The target is tubulin-specific chaperone A from Meyerozyma.

Target sequence: MAPTKLEIKVNVVKRLLKESKLYDEEASDQEKALSDMKERHEDPYLIHKQEVLLKEAQMMITEIRKKVEDQRTNLAKYLDNYDGDEDTSEARALIGVN

Starting minibinder sequence: SLAEELIRIIDSDDLREVKRDLRRFLRRVEREYPGSRDSIIPLIIGIARQFLAMIADADDIEDPEEAEIYRESVEELRERYKRQLEEFLRDQ

Folding the sequences together gives this model.
Amino acid sequence: MAPTKLEIKVNVVKRLLKESKLYDEEASDQEKALSDMKERHEDPYLIHKQEVLLKEAQMMITEIRKKVEDQRTNLAKYLDNYDGDEDTSEARALIGVN
Amino acid sequence: SLAEELIRIIDSDDLREVKRDLRRFLRRVEREYPGSRDSIIPLIIGIARQFLAMIADADDIEDPEEAEIYRESVEELRERYKRQLEEFLRDQ
């Protein structure tokens, strides 16, 4: 059975939130790795490489958060004009309206 | 090398094949290189695990808009990780 337009927009937001969590976890892991390398006085070149990796992960977090907000706004606009009979409680929770 | 192999695995468009190959790859690397003996091993394991996590539910996506967002995310991650691995190979 094909998803409805409401379901599609909800799923897009949920997908982006899932991806955001993955990038958060990557950045957390890389931050811990960098901290450990500094504590054991690793080779400065390797520490620099790890800093670059961490910065790249943080950039992905920034970019994915913008995509999340864009799609939350898209969902909110769709709900403003929604006159169907589907349950909108999950959608309203995703945009911060209960 | 492990880096070259990982690049080949994640460069495939067949995500079911990529998932299978990443799982086999991770099991082999974790078995053969327990307790990082080479500075590249944590990077390789991290990339493989993160890419696998990104594509783990690819088969569950039914709607075309979610599929497009997903495809873009996978391509962005593929490009980033290939560049990181290729840079490592050039530094050796």

Nothing here has been measured: every structure and every effect on binding is a computed prediction.

## Variant 1

After E30→R, M54→L and E76→F, how well does the binder bind?

Prediction: Probably far less well than before. In the binder's helix 3, M54 lies against target E19, L22 and Y23, whereas the shorter, branched leucine reaches only E19. In helix 4, E76→F trades a salt bridge with target K67 for packing on target E63. Position 30, in helix 2, makes no steady contact either way. Either loss could matter, and the starting sequence remains the working design.

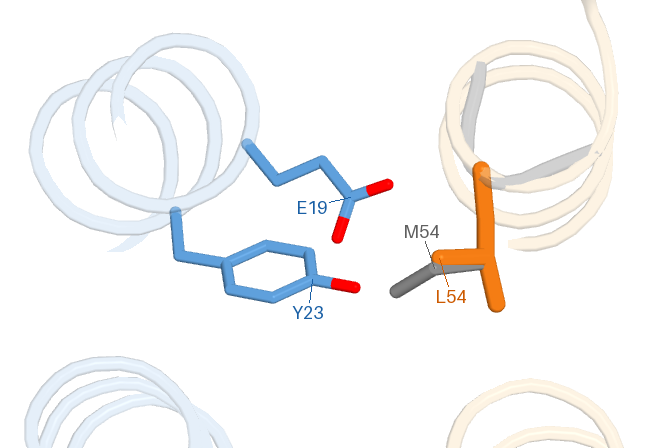
M54→L near target E19 and Y23, with the old binder overlaid on the new pose, the old side chain gray, the new one orange and target residues blue. Throughout, dashed lines are the polar contacts of just the one model drawn; some don't hold up in repeat predictions, and the text doesn't count them.

## Variant 2

Do S39→F, Q50→Y and E87→D leave binding intact?

Prediction: Yes, and they improve it. In helix 3, S39 has no steady partner, but phenylalanine nestles against target M37, L46, K49, Q50 and L53, probably burying nonpolar surface. Binder Q50→Y keeps its packing on target E26 and swaps a hydrogen bond to the backbone of target L22 for one to target D29. In helix 4, the shorter D87 only grazes target K49, the salt-bridge partner of E87. No single mutation can take the credit, and all three enter the working design.

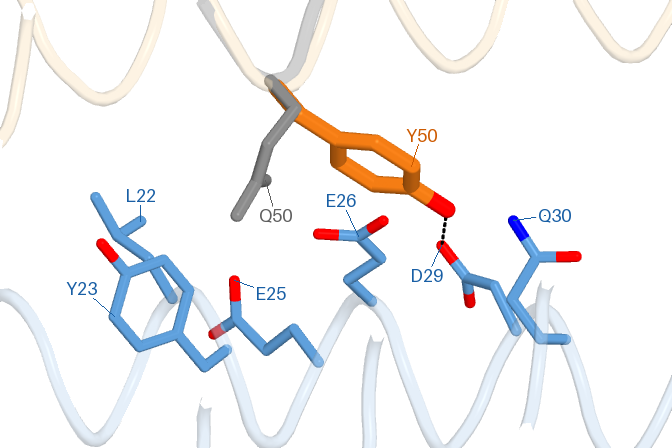
Binder Q50→Y among target L22, Y23, E26 and D29.

## Variant 3

What is the expected outcome of R37→E, E66→L and R80→L, relative to the working design?

Prediction: Binding is likely severely impaired, and no reliable pose emerges. In helix 4, binder E66 pairs with target R15, while binder R80 pairs with target E26 and rests on target M60. Leucine can form neither salt bridge. Reversing the charge of the binder's loop residue R37 might suit nearby target R40, but any benefit is hidden. The mutations are discarded.

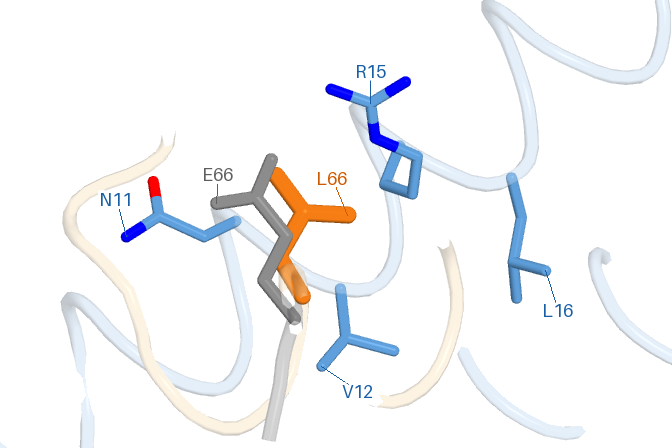
E66→L near target N11, V12, R15 and L16, with the variant overlaid on the earlier design's pose.

## Variant 4

Does the I69→F variant lose affinity for the target?

Prediction: Yes, a great deal. Binder I69, in helix 4, fits against the nonpolar target residues V12 and L16. Phenylalanine keeps V12 but touches target Q71 in place of L16. Helix 3 suffers too, losing contacts with target D29 and L22 and the salt bridge from binder D57 to target R15. The ring seems too bulky to sit here without disturbing the wider fit, so I69 stays.

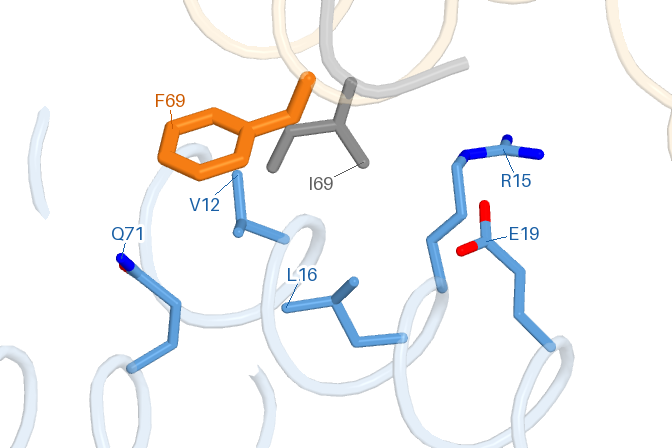
I69→F among target V12, R15, L16 and Q71.

## Variant 5

Would Y81→E tighten or loosen the grip on the target?

Prediction: Loosen it sharply, leaving no dependable pose. Binder Y81, in helix 4, both packs against target E26 and hydrogen-bonds to it. Glutamate removes the ring and the hydroxyl and brings a negative charge toward an acidic partner, which plausibly explains the result. The working design keeps Y81.

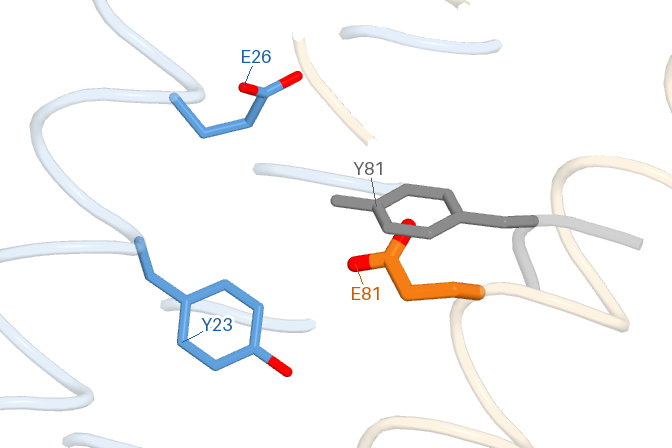
Y81→E beside target Y23 and E26.

## Variant 6

After Y50→F, how well does the binder bind?

Prediction: Probably much less well. This mutation removes only the hydroxyl through which binder Y50 bonds to target D29. The ring now lies against target L22, Y23 and E26, while binder F39 loses touch with target Q50 and binder Y81 stops packing on target E26. The hydroxyl appears to hold helix 3 in place in a way that nonpolar contact cannot, and Y50 is retained.

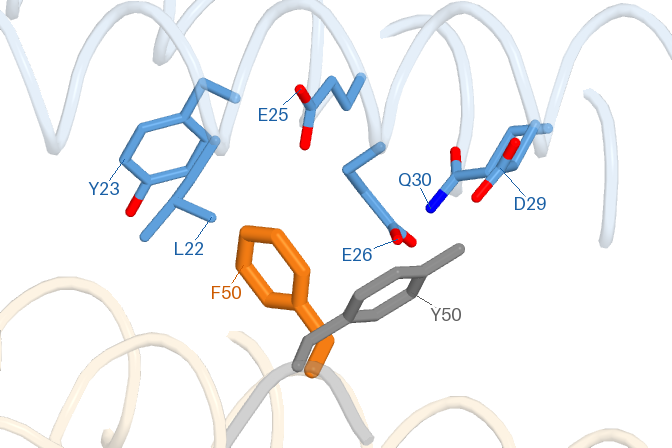
Y50→F among target L22, Y23, E26 and D29.

## Variant 7

Does R80→F leave binding intact?

Prediction: No, it impairs binding badly, and the complex cannot be modelled with confidence. Binder R80 offers a charged tip to target E26 and packs against target M60. Phenylalanine might suit the methionine but cannot pair with the acid. Together with the leucine in variant 3, this suggests that a nonpolar side chain is not enough here. R80 stays.

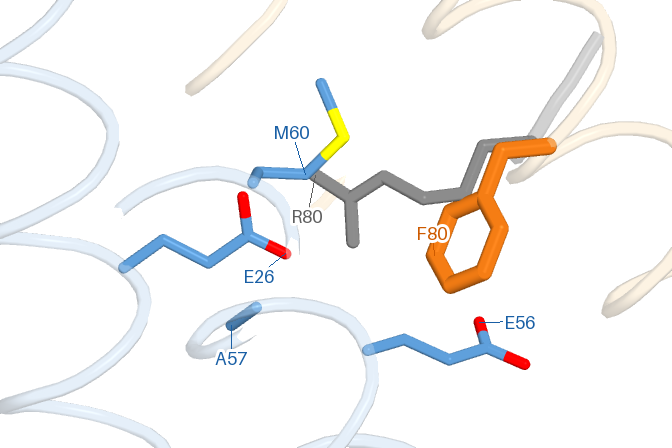
R80→F near target E26, E56 and M60, with the variant overlaid on the earlier design's pose.

## Variant 8

How is E66→M expected to compare with the working design?

Prediction: Binding is likely greatly impaired. The salt bridge from binder E66 to target R15 disappears, and methionine finds no lasting partner. The binder shifts, losing packing on target I8, D29 and L53. Methionine is long and flexible like glutamate, so the missing charge is the probable cause. The working design keeps E66.

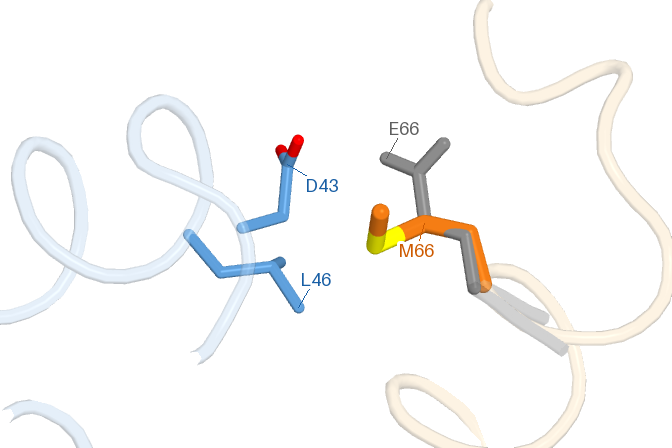
E66→M with target D43 and L46, with the old binder overlaid on the new pose.

## Variant 9

Does the variant with S73→H, Y81→N and Q84→H lose affinity?

Prediction: Yes, heavily, and no credible pose remains. All three positions are in helix 4. Binder S73 hydrogen-bonds to target E19, Y81 to target E26, and Q84 to target E56 while also resting on target L53. The replacements are polar too, but their different shapes probably cannot reproduce those bonds. The blame cannot be divided, and none is kept.

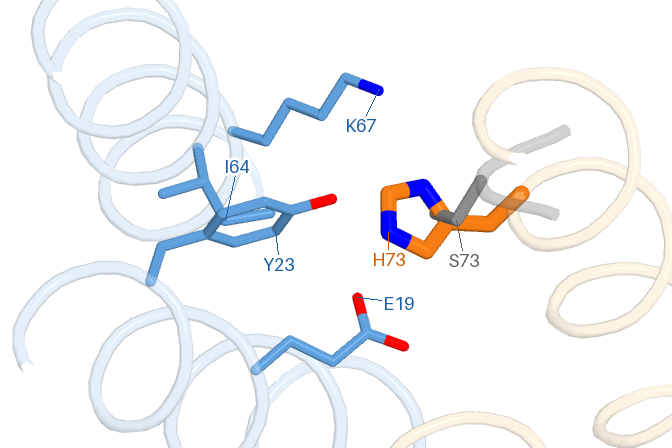
S73→H near target E19, Y23, I64 and K67.

## Variant 10

Would E65→K tighten or loosen the grip?

Prediction: Loosen it considerably. Binder E65, early in helix 4, packs against target I8, which lysine hardly reaches. Binder F39 also loses target K49 and L53, and the bridge from binder D57 to target R15 breaks. A positive charge may be unwelcome along this basic target helix, though E65 has no salt bridge of its own and the local contacts do not fully explain the drop. E65 stays.

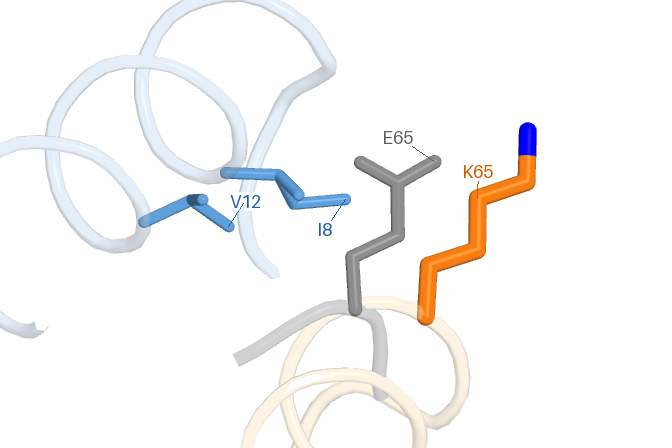
E65→K beside target I8 and V12.

## Variant 11

After R37→K, E66→D and D91→Q, how well does the binder bind?

Prediction: Probably less well than before. Binder K37 makes only a glancing contact with target R40, on which R37 packs. D66 preserves the salt bridge to target R15, although binder D57 loses its own. At the end of helix 4, Q91 keeps the hydrogen bond to target Y45 but lacks the charge to pair with target K49. These conservative changes may add up, and the working design is unchanged.

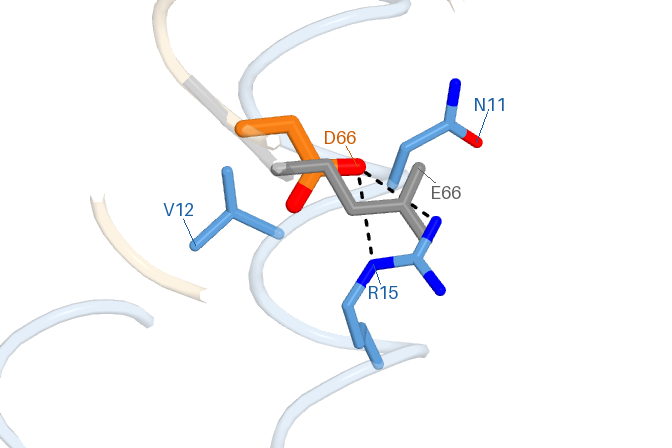
E66→D beside target N11, V12 and R15.

## Variant 12

Does E76→K leave binding intact?

Prediction: Yes, essentially untouched. In the working design, binder E76 sits near the like-charged target E63. Lysine turns that into a salt bridge and packs on target M60, but now faces the positive target K67. With both charges nearby, gain and penalty may cancel. The mutation is not adopted.

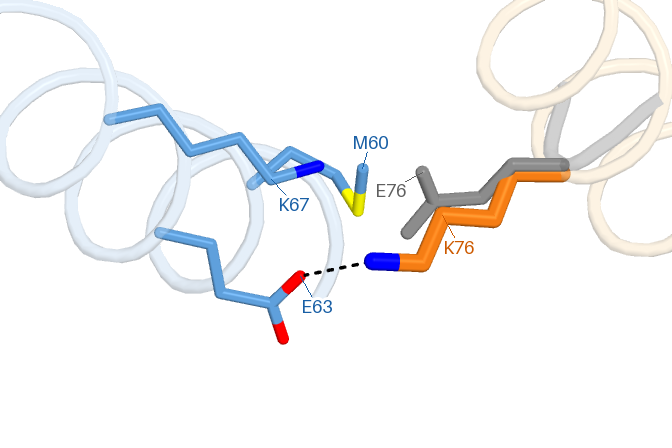
E76→K among target M60, E63 and K67.

## Variant 13

What is the expected outcome of Y70→Q, relative to the working design?

Prediction: Binding is likely improved. Binder Y70, in helix 4, leans on target R15, whereas glutamine only brushes target R15 and E19. The new contacts appear elsewhere: the binder's loop residue D63 hydrogen-bonds to target N11, binder I69 reaches target R15, and binder L77 meets target Y23. Removing the ring may let the helix settle more snugly. Q70 joins the working design.

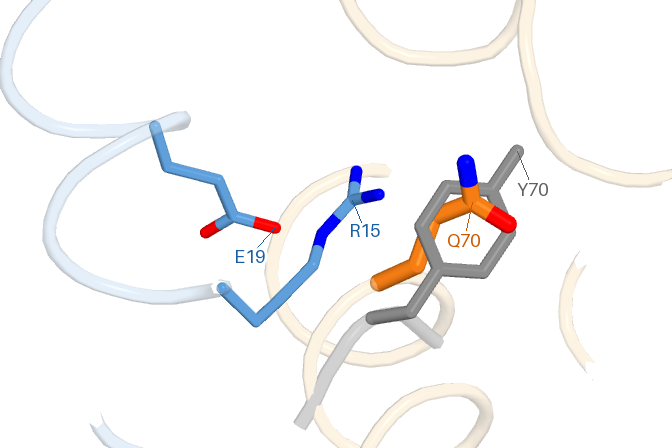
Y70→Q beside target R15 and E19.

## Variant 14

Does the variant with F39→L, S73→P and E76→S lose affinity?

Prediction: Yes, substantially. Binder F39 spans target M37, L46, K49 and Q50, while leucine holds only L46. Proline at 73 gives up the hydrogen bond to target E19 and may distort helix 4, and S76 scarcely meets target M60. The bridge from binder D57 to target R15 also goes. Positions 39 and 73 are the likelier culprits, but neither is isolated. All three mutations are dropped.

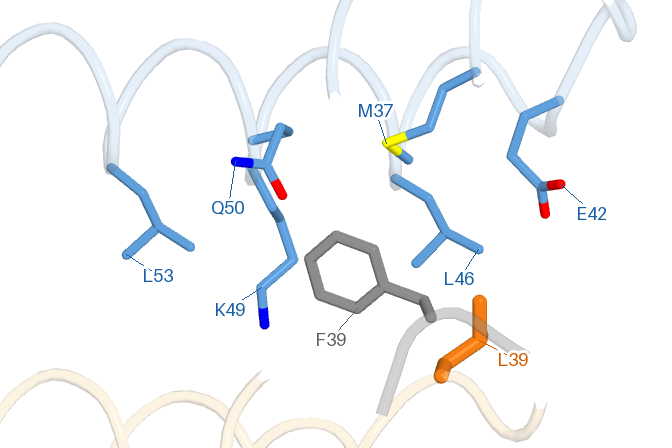
F39→L among target M37, L46, K49, Q50 and L53.

## Variant 15

Would D91→N tighten or loosen the grip?

Prediction: Neither, most likely. Binder D91 packs on and hydrogen-bonds to target Y45 and forms a salt bridge with target K49. Neutral asparagine barely engages either. These contacts at the binder's tip seem to add little, perhaps because binder D87 also pairs with K49 in the working design. With no gain, D91 stays.

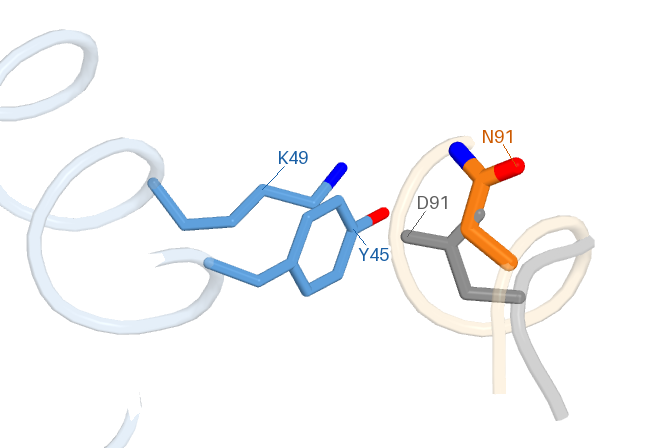
D91→N beside target Y45 and K49.

## Variant 16

After A53→F, M54→F and E66→D, how well does the binder bind?

Prediction: Probably far less well, with no trustworthy pose. In helix 3, binder A53 sits against target L22, and M54 fits along target E19, L22 and Y23. Adjacent rigid rings may overcrowd this patch. D66 is compatible with a bound pose in variant 11, which points toward the phenylalanines without proving it. None of the mutations is carried forward.

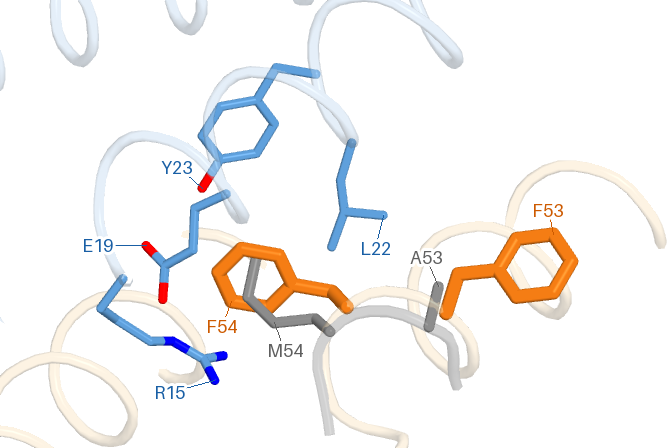
A53→F and M54→F near target R15, E19, L22 and Y23, with the variant overlaid on the earlier design's pose.

## Variant 17

Do L43→Y, E65→D and D87→R leave binding intact?

Prediction: No, they impair it severely. Binder Y43, in helix 3, still packs on target L53, and D65 still touches target I8. R87 replaces the salt bridge to target K49 with one to target E56. Meanwhile, binder F39 loses target L46 and K49, and binder D63 loses target N11. The larger residue at 43 or the reversed charge at 87 may displace F39, though the causes cannot be separated. The working design stands.

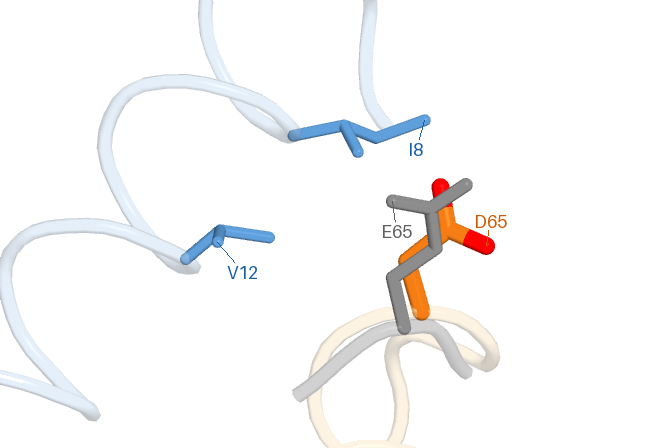
E65→D beside target I8 and V12.

## What the target wants

The best design is variant 13, which carries S39→F, Q50→Y, Y70→Q and E87→D and is predicted to bind far better than the starting sequence.

Final sequence: SLAEELIRIIDSDDLREVKRDLRRFLRRVEREYPGSRDFIIPLIIGIARYFLAMIADADDIEDPEEAEIQRESVEELRERYKRQLEDFLRDQ

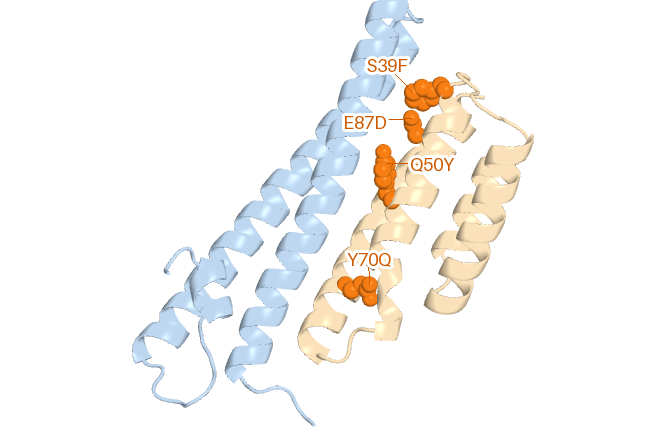
The final complex, with the target pale blue, the binder pale orange and the side chains that differ from the start shown as orange spheres.

The predictions favor an interface carried by the binder's helices 3 and 4, with polar groups matched to the target's charges. Single mutations give the firmest support: an acid at binder position 66 for target R15, arginine at 80 and tyrosine at 81 for target E26, and tyrosine with its hydroxyl at 50 for target D29. They also favor isoleucine at 69 against target V12 and L16, glutamate over lysine at 65, and glutamine over tyrosine at 70.

Combined mutations suggest, less firmly, keeping binder F39 on the patch around target L46, a small A53 and flexible M54 against target L22, and S73 and Q84 as hydrogen-bond partners for target E19 and E56. The salt bridge from binder D57 to target R15 also looks worth protecting, since several variants predicted to be weaker lose it. Binder positions 76 and 91 appear more forgiving.

The predictions argue against replacing the salt bridges at binder positions 66 and 80 with nonpolar groups, placing an acid opposite target E26, forcing rings into snug sites such as binder position 69, or putting proline in the middle of helix 4.